User: The target is a bacterial polymerase nucleotidyl transferase domain-containing protein.

Target sequence: MEKARIELPKDKIADFCKKWKVQEFALFGSVLRDDFMPESDVDVLVDFEPDARRSLLDIGTMVDDLQKIFGREVDLLTRKAVEQSRNYIRRKEILSSIEVVYVA

Starting minibinder sequence: SREERVRELRELYPAIDEILVPLFDDLMVYFWEQEMEEAREFSPEEIAERRRERREIRRSFFRRAREILNYIERAMEEVEEEQ

A model of the two together, with the target as the first chain:
């Protein structure tokens, strides 16, 4: 059973998703496992609404926003980037081991 | 012409951004794939050190990308201010 090893500020996550037009927000990686450490990064997978548009500077701001929300370093991946990966095994591993926190 | 130069610079900004965004996405997926491989073969200390190194590379990428985009913005402002 997957579950986050940190307290989830769901209201702040929802506000983030509305601001950036994120239709699905999920966690993956060590935050869902017993080997999560106090200094561990939080791995986040976001899926944007189809017509959402964002610049690289927007992505940087998103990472900053998430780091304030979670109080630690955040690695941000997009579903599009993961699905475009040529590594089928790795792609399947991420997408099969997520915890969905927000759905629009 | 002055107007043509500004237009060319304005078109350059989104063109570079269109390259940098997928490049950043590829880098982040690559880093994640490396972390998964390391978990199988490296000690916790080695994994932590490599995570710190990747974090610094990620930060450097954003910093350098911001510098490029800021340079273009300043170049546009300088052309608009010429007599």
């Amino acid at each position: 059973m997957e579950k986050a090893r940190i307290e989830l500020p769901k209201d702040k996550i929802a506000d983030f998703c509305k601001k950036w037009k994120v239709q699905e927000f999920a966690l993956f990686g060590s935050v869902l496992r017993d080997d999560f450490m106090p200094e561990s990064d939080v791995d986040v997978l976001v899926d944007f609404e189809p017509d959402a548009r964002r610049s690289l500077l927007d992505i940087g701001t998103m990472v900053d926003d998430l780091q304030k929300i979670f109080g630690r370093e955040v690695d941000l991946l997009t579903r599009k980037a993961v699905e475009q990966s040529r590594n089928y095994i790795r792609r399947k591993e991420i997408l099969s081991s997520i915890e969905v926190v927000y759905v629009a | 012409s002055r107007e043509e130069r500004v237009r060319e610079l304005r078109e350059l900004y989104p063109a570079i951004d269109e390259i940098l965004v997928p490049l950043f996405d590829d880098l982040m997926v690559y880093f994640w794939e490396q972390e998964m491989e390391e978990a199988r073969e490296f000690s916790p200390e080695e994994i932590a050190e490599r995570r710190r190194e990747r974090r610094e590379i990620r930060r450097s990428f954003f910093r350098r990308a911001r510098e490029i985009l800021n340079y273009i913005e300043r170049a546009m402002e300088e052309v608009e201010e010429e007599q």

Model: The structures and changes in binding described here are all predicted, not measured.

User: The first round changes the binder's V to L at position 29 and F to N at position 62. V29, on helix 1, touches target A81; F62, on helix 2, touches target L56, I59 and G60. Do these edits weaken the interaction?

Model: Yes, they weaken the predicted interaction, and no reliable binding arrangement emerges. Polar asparagine probably suits that hydrophobic patch poorly, though either edit could be responsible.

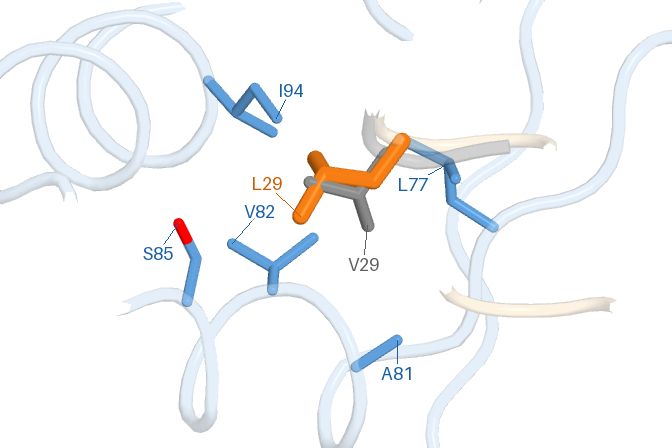
V to L at position 29, old side chain gray and new orange, with target L77, A81 and V82 in blue. The close-ups each come from a single predicted structure, whose polar contacts are dashed; the text follows the consensus of the predictions, so the two can differ.

User: Binder R58, on helix 2, forms salt bridges with target E73 and D75. Label R to E at position 58 as gain, loss or neutral.

Model: A predicted gain, and this becomes the template, the design that further edits build on. E58 sits near the like-charged target D75, but binder D25 and R55 gain salt bridges to target R54 and E73, respectively. Better pairing elsewhere may outweigh the local repulsion.

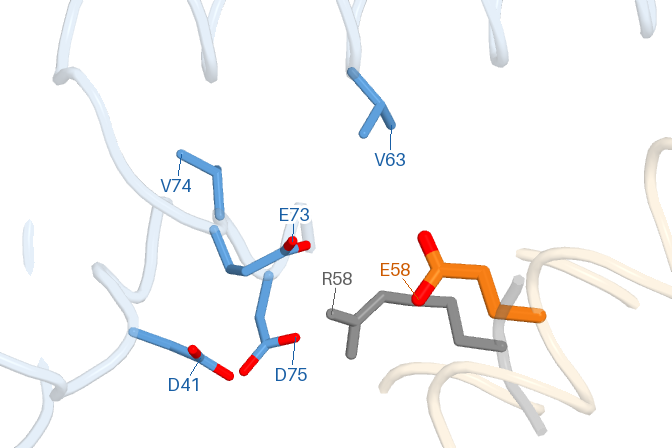
R to E at position 58, with target E73 and D75.

User: Rate D to P at position 25, on helix 1, where the aspartate pairs with target R54.

Model: Very harmful, the prediction suggests. The binder cannot be placed with confidence. Proline removes the charge and probably disrupts the helix.

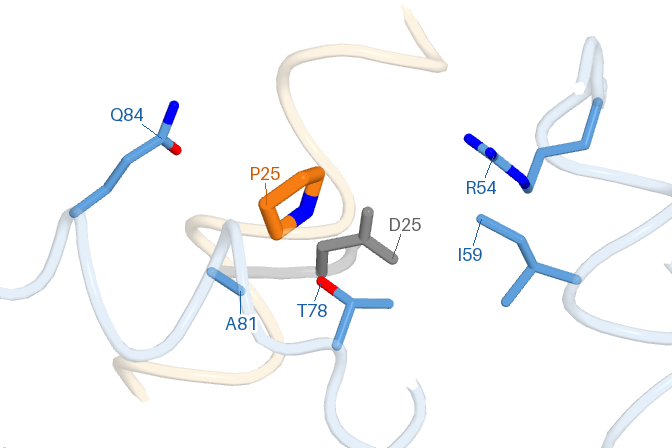
D to P at position 25, with target R54 and A81.

User: On helix 1, D17 touches target S55 and hydrogen-bonds to the L56 backbone. Binder W32 contacts target F28, L77, R90 and I94 and hydrogen-bonds to D43. Do D to N at position 17 and W to P at position 32 weaken binding?

Model: Yes, predicted binding is far weaker, with no dependable pose. Replacing a large aromatic anchor with a helix breaker is the likelier cause, although the edits are not separated.

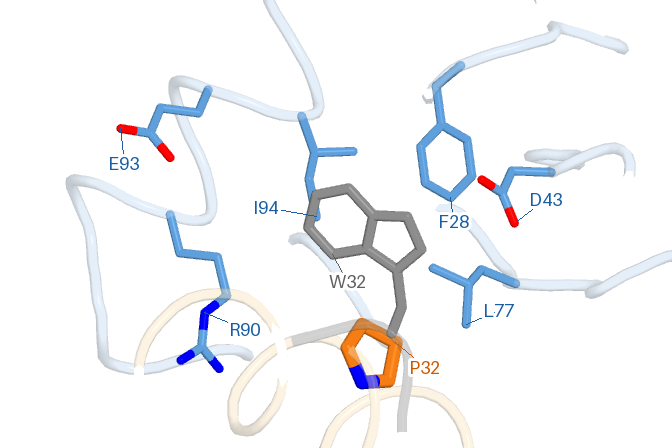
W to P at position 32, with target F28, L77 and I94.

User: Binder F24 touches target I59, and F61, on the other helix, touches target L56. Are F to Y at position 24 and F to M at position 61 a gain, a loss or neutral?

Model: A large computed gain, and both join the template. Y24 reaches target L56 and I59, while M61 keeps the L56 contact. Binder V21 and W32 add contacts with target R54 and E93, respectively. Flexible methionine may let the helices settle around the target's leucine, but this round cannot divide the credit.

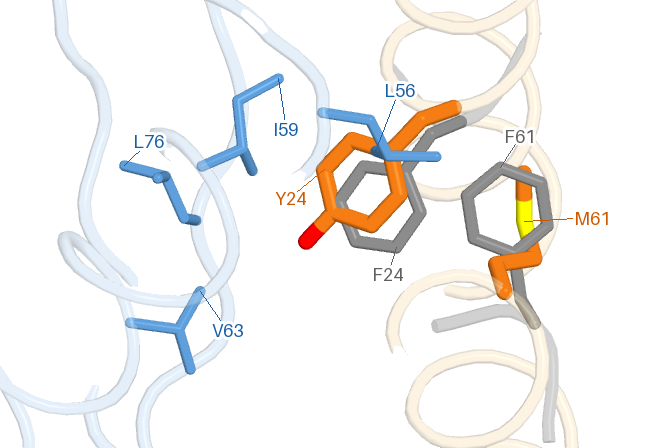
F to Y at position 24 and F to M at position 61, with target L56 and I59.

User: Rate E to K at position 35 with A to R at position 39, both on helix 1. E35 lies near the like-charged target D75, and A39 makes no lasting contact.

Model: Expected to be very harmful. K35 forms salt bridges with target D43 and D75, and R39 with target D35. However, R39 approaches the positive target R33, and binder V21, W32 and M36 each lose packing. The new charge pairs may pull the binder out of its fit.

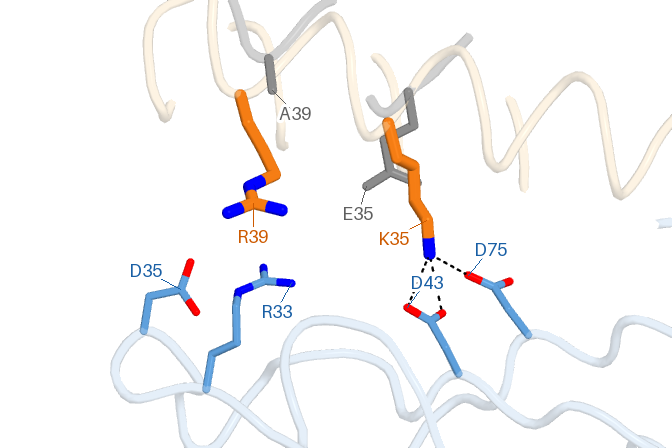
E to K at position 35 and A to R at position 39, with target R33, D35, D43 and D75.

User: Does A to R at position 39 alone, replacing that noncontacting alanine, weaken the interaction?

Model: Yes, the modelled interaction weakens, though less than with the pair. R39 finds no stable partner, and binder V21 and W32 again lose target R54 and E93. The effect may be indirect.

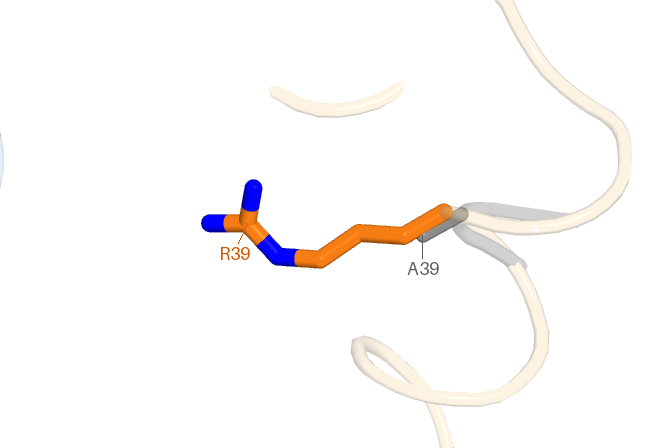
A to R at position 39, with no target residue near enough to draw.

User: Label Y to F at position 13 with M to F at position 61. Y13, on helix 1, grazes target S55 and L57, and M61 rests against target L56.

Model: A large predicted loss. F13 has no persistent contact, and F61 still touches target L56, but binder A65 loses target L57. The rigid ring at 61 may disturb nearby packing, though the missing hydroxyl at 13 could also matter.

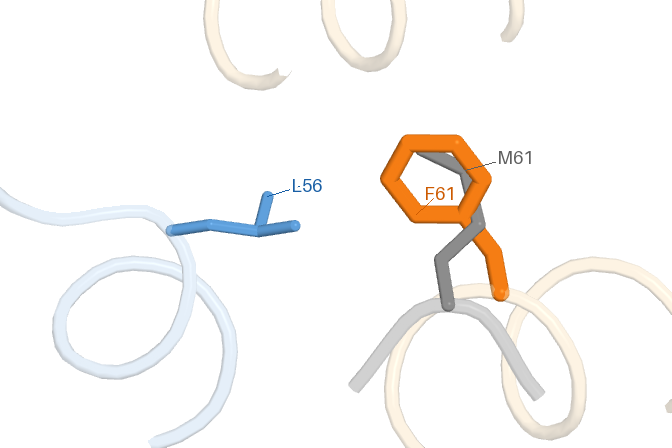
M to F at position 61, with target L56.

User: Rate W to V at position 32 with E to K at position 58. W32 contacts target F28, L77, R90, E93 and I94, while E58 only brushes target V63.

Model: Harmful, by the prediction. V32 retains only target F28 and L77, and K58 pairs with target D75. Valine probably underfills the tryptophan's site, and the charge reversal may also contribute.

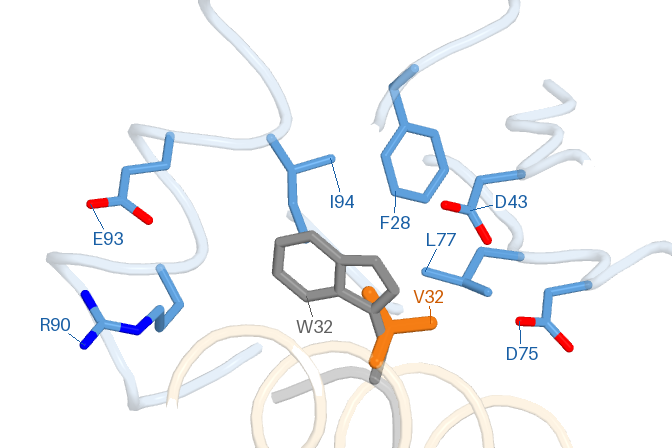
W to V at position 32, with target F28, L77 and I94.

User: Binder D25 now lightly touches target R54, I59, T78 and A81. Binder E33 hydrogen-bonds to target S85 and lies against N87 and R90. Do D to K at position 25 and E to D at position 33 weaken binding?

Model: Yes, computed binding weakens greatly, leaving the pose uncertain. Lysine may repel target R54, and the shorter aspartate may not reach target S85.

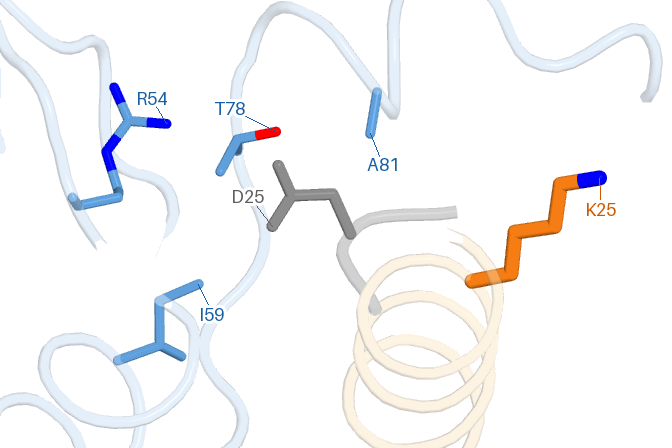
D to K at position 25, overlaid on the template's pose, with target R54, I59, T78 and A81.

User: Label F to L at position 62, where the ring covers target L56, I59 and G60.

Model: A large predicted loss, without a trustworthy pose. Hydrophobicity alone seems insufficient: a broad ring probably suits the surface left open by the target's glycine.

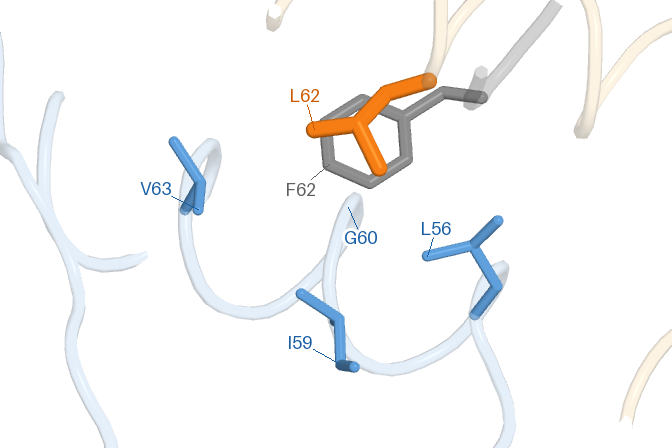
F to L at position 62, with target L56, I59 and G60.

User: Rate D to N at position 17 with M to R at position 36. D17 contacts target S55 and the L56 backbone; M36, also on helix 1, leans on target R90.

Model: Predicted to be beneficial, and both enter the template. N17 preserves the aspartate's contacts, including the backbone hydrogen bond. R36 still touches target R90 and adds a salt bridge to target E93, which may outweigh repulsion from target R33 and R90. Neither edit is isolated.

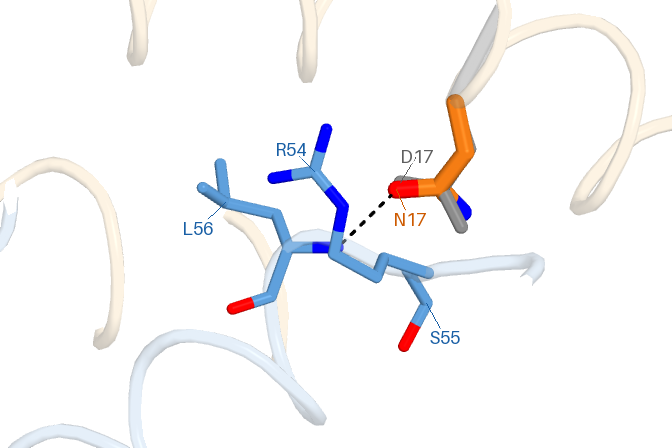
D to N at position 17, with target S55 and L56.

User: Do Y to R at position 30 and W to V at position 32 weaken the interaction? Y30 has no regular target contact, while W32 sits among target F28, L77, R90, E93 and I94 and hydrogen-bonds to D43.

Model: Yes, they are expected to weaken it. R30 is likewise unengaged. V32 touches target F28, D75 and L77 but loses the tryptophan's other partners. Both valine variants fare worse, suggesting that size matters here, though each carries another edit.

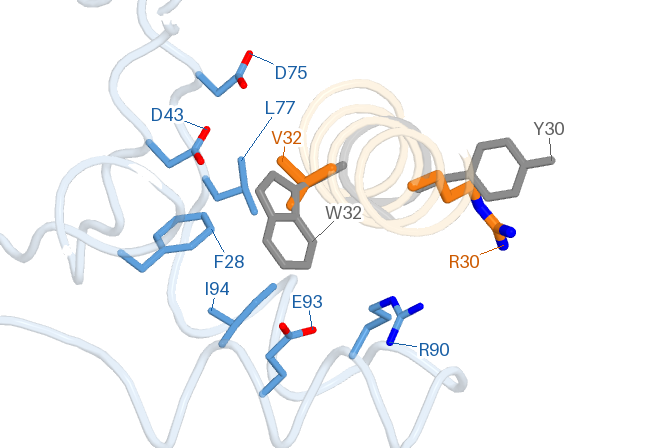
W to V at position 32 and Y to R at position 30, with target F28, D75 and L77.

User: Label M to F at position 61 on its own, where methionine meets target L56.

Model: A large modelled loss. F61 still meets target L56, but binder A65 again loses target L57. This isolates methionine's advantage, which plausibly comes from bending into a space that a ring fits poorly.

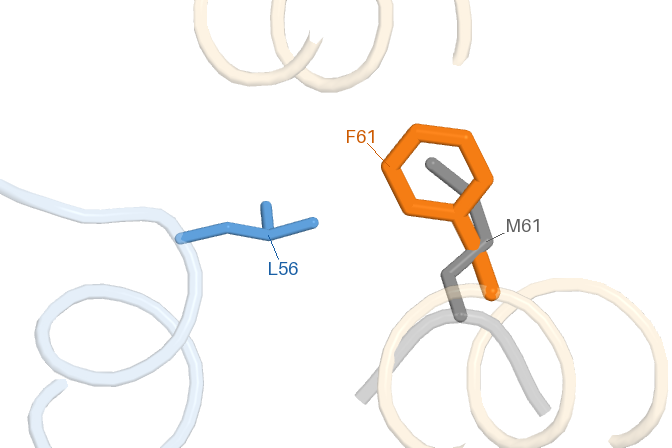
M to F at position 61, with target L56.

User: Rate R to W at position 55 with A to W at position 65, both on helix 2. R55 forms salt bridges with target D41, E73 and D75 and hydrogen-bonds to the V74 backbone. A65 touches target L56 and L57.

Model: Very harmful, as computed. W55 keeps only target E73, through packing and a hydrogen bond, and W65 keeps only target L56. Binder R59 loses its salt bridge to target E73, and binder M61 loses target L56. Both lost charge pairing and crowding are plausible causes.

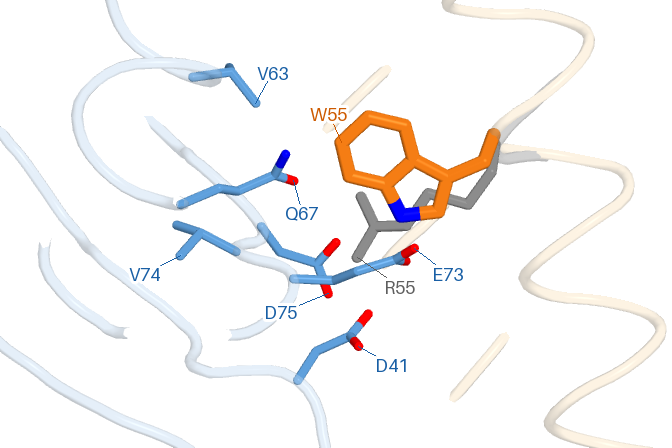
R to W at position 55, with target D41, E73, V74 and D75.

User: Does E to R at position 58, where glutamate just skims target V63, weaken binding?

Model: Yes, predicted binding falls sharply. R58 pairs with target D75, but binder D25 loses its salt bridge to target R54, and binder W32 its hydrogen bond to target D43. As in the second round, arginine here seems to gain a local attraction at the expense of the wider fit.

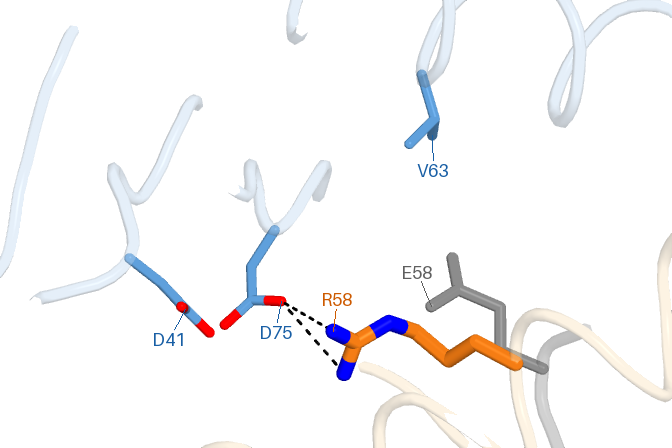
E to R at position 58, with target D41, V63 and D75.

User: Which design comes out best, and what does this target want from a binder?

Model: The template from round twelve is best, with predicted binding far better than at the start. It carries N17, Y24, R36, E58 and M61.

Final sequence: SREERVRELRELYPAINEILVPLYDDLMVYFWEQEREEAREFSPEEIAERRRERREIERSMFRRAREILNYIERAMEEVEEEQ

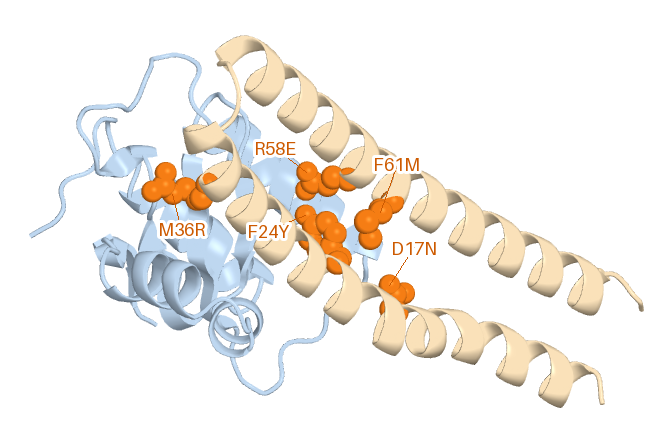
The final complex, with the target pale blue, the binder pale orange and the side chains that differ from the start as orange spheres.

The predictions favor close hydrophobic packing around target L56, L57, I59 and G60. On the binder, that means an aromatic ring at 62 and flexible methionine at 61, both supported by single edits. Y24 and a small residue at 65 suit the same patch, though their evidence comes from paired edits. Binder N17 hydrogen-bonds to the backbone beside it.

A second anchor appears to be the binder's large W32, against target F28, L77 and I94. Polar contacts surround these anchors: binder R55 with target D41, E73 and D75, binder D25 with target R54, binder E33 with target S85, and binder R36 with target E93. Position 58 favors glutamate over arginine.

The predictions argue against proline in helix 1, smaller side chains at 32 or 62, phenylalanine at 61, arginine at 39, and tryptophans at 55 and 65 together. They also discourage adding positive charge at 35 or 58 just to reach target D75, since those variants gain the salt bridge yet are predicted to bind worse.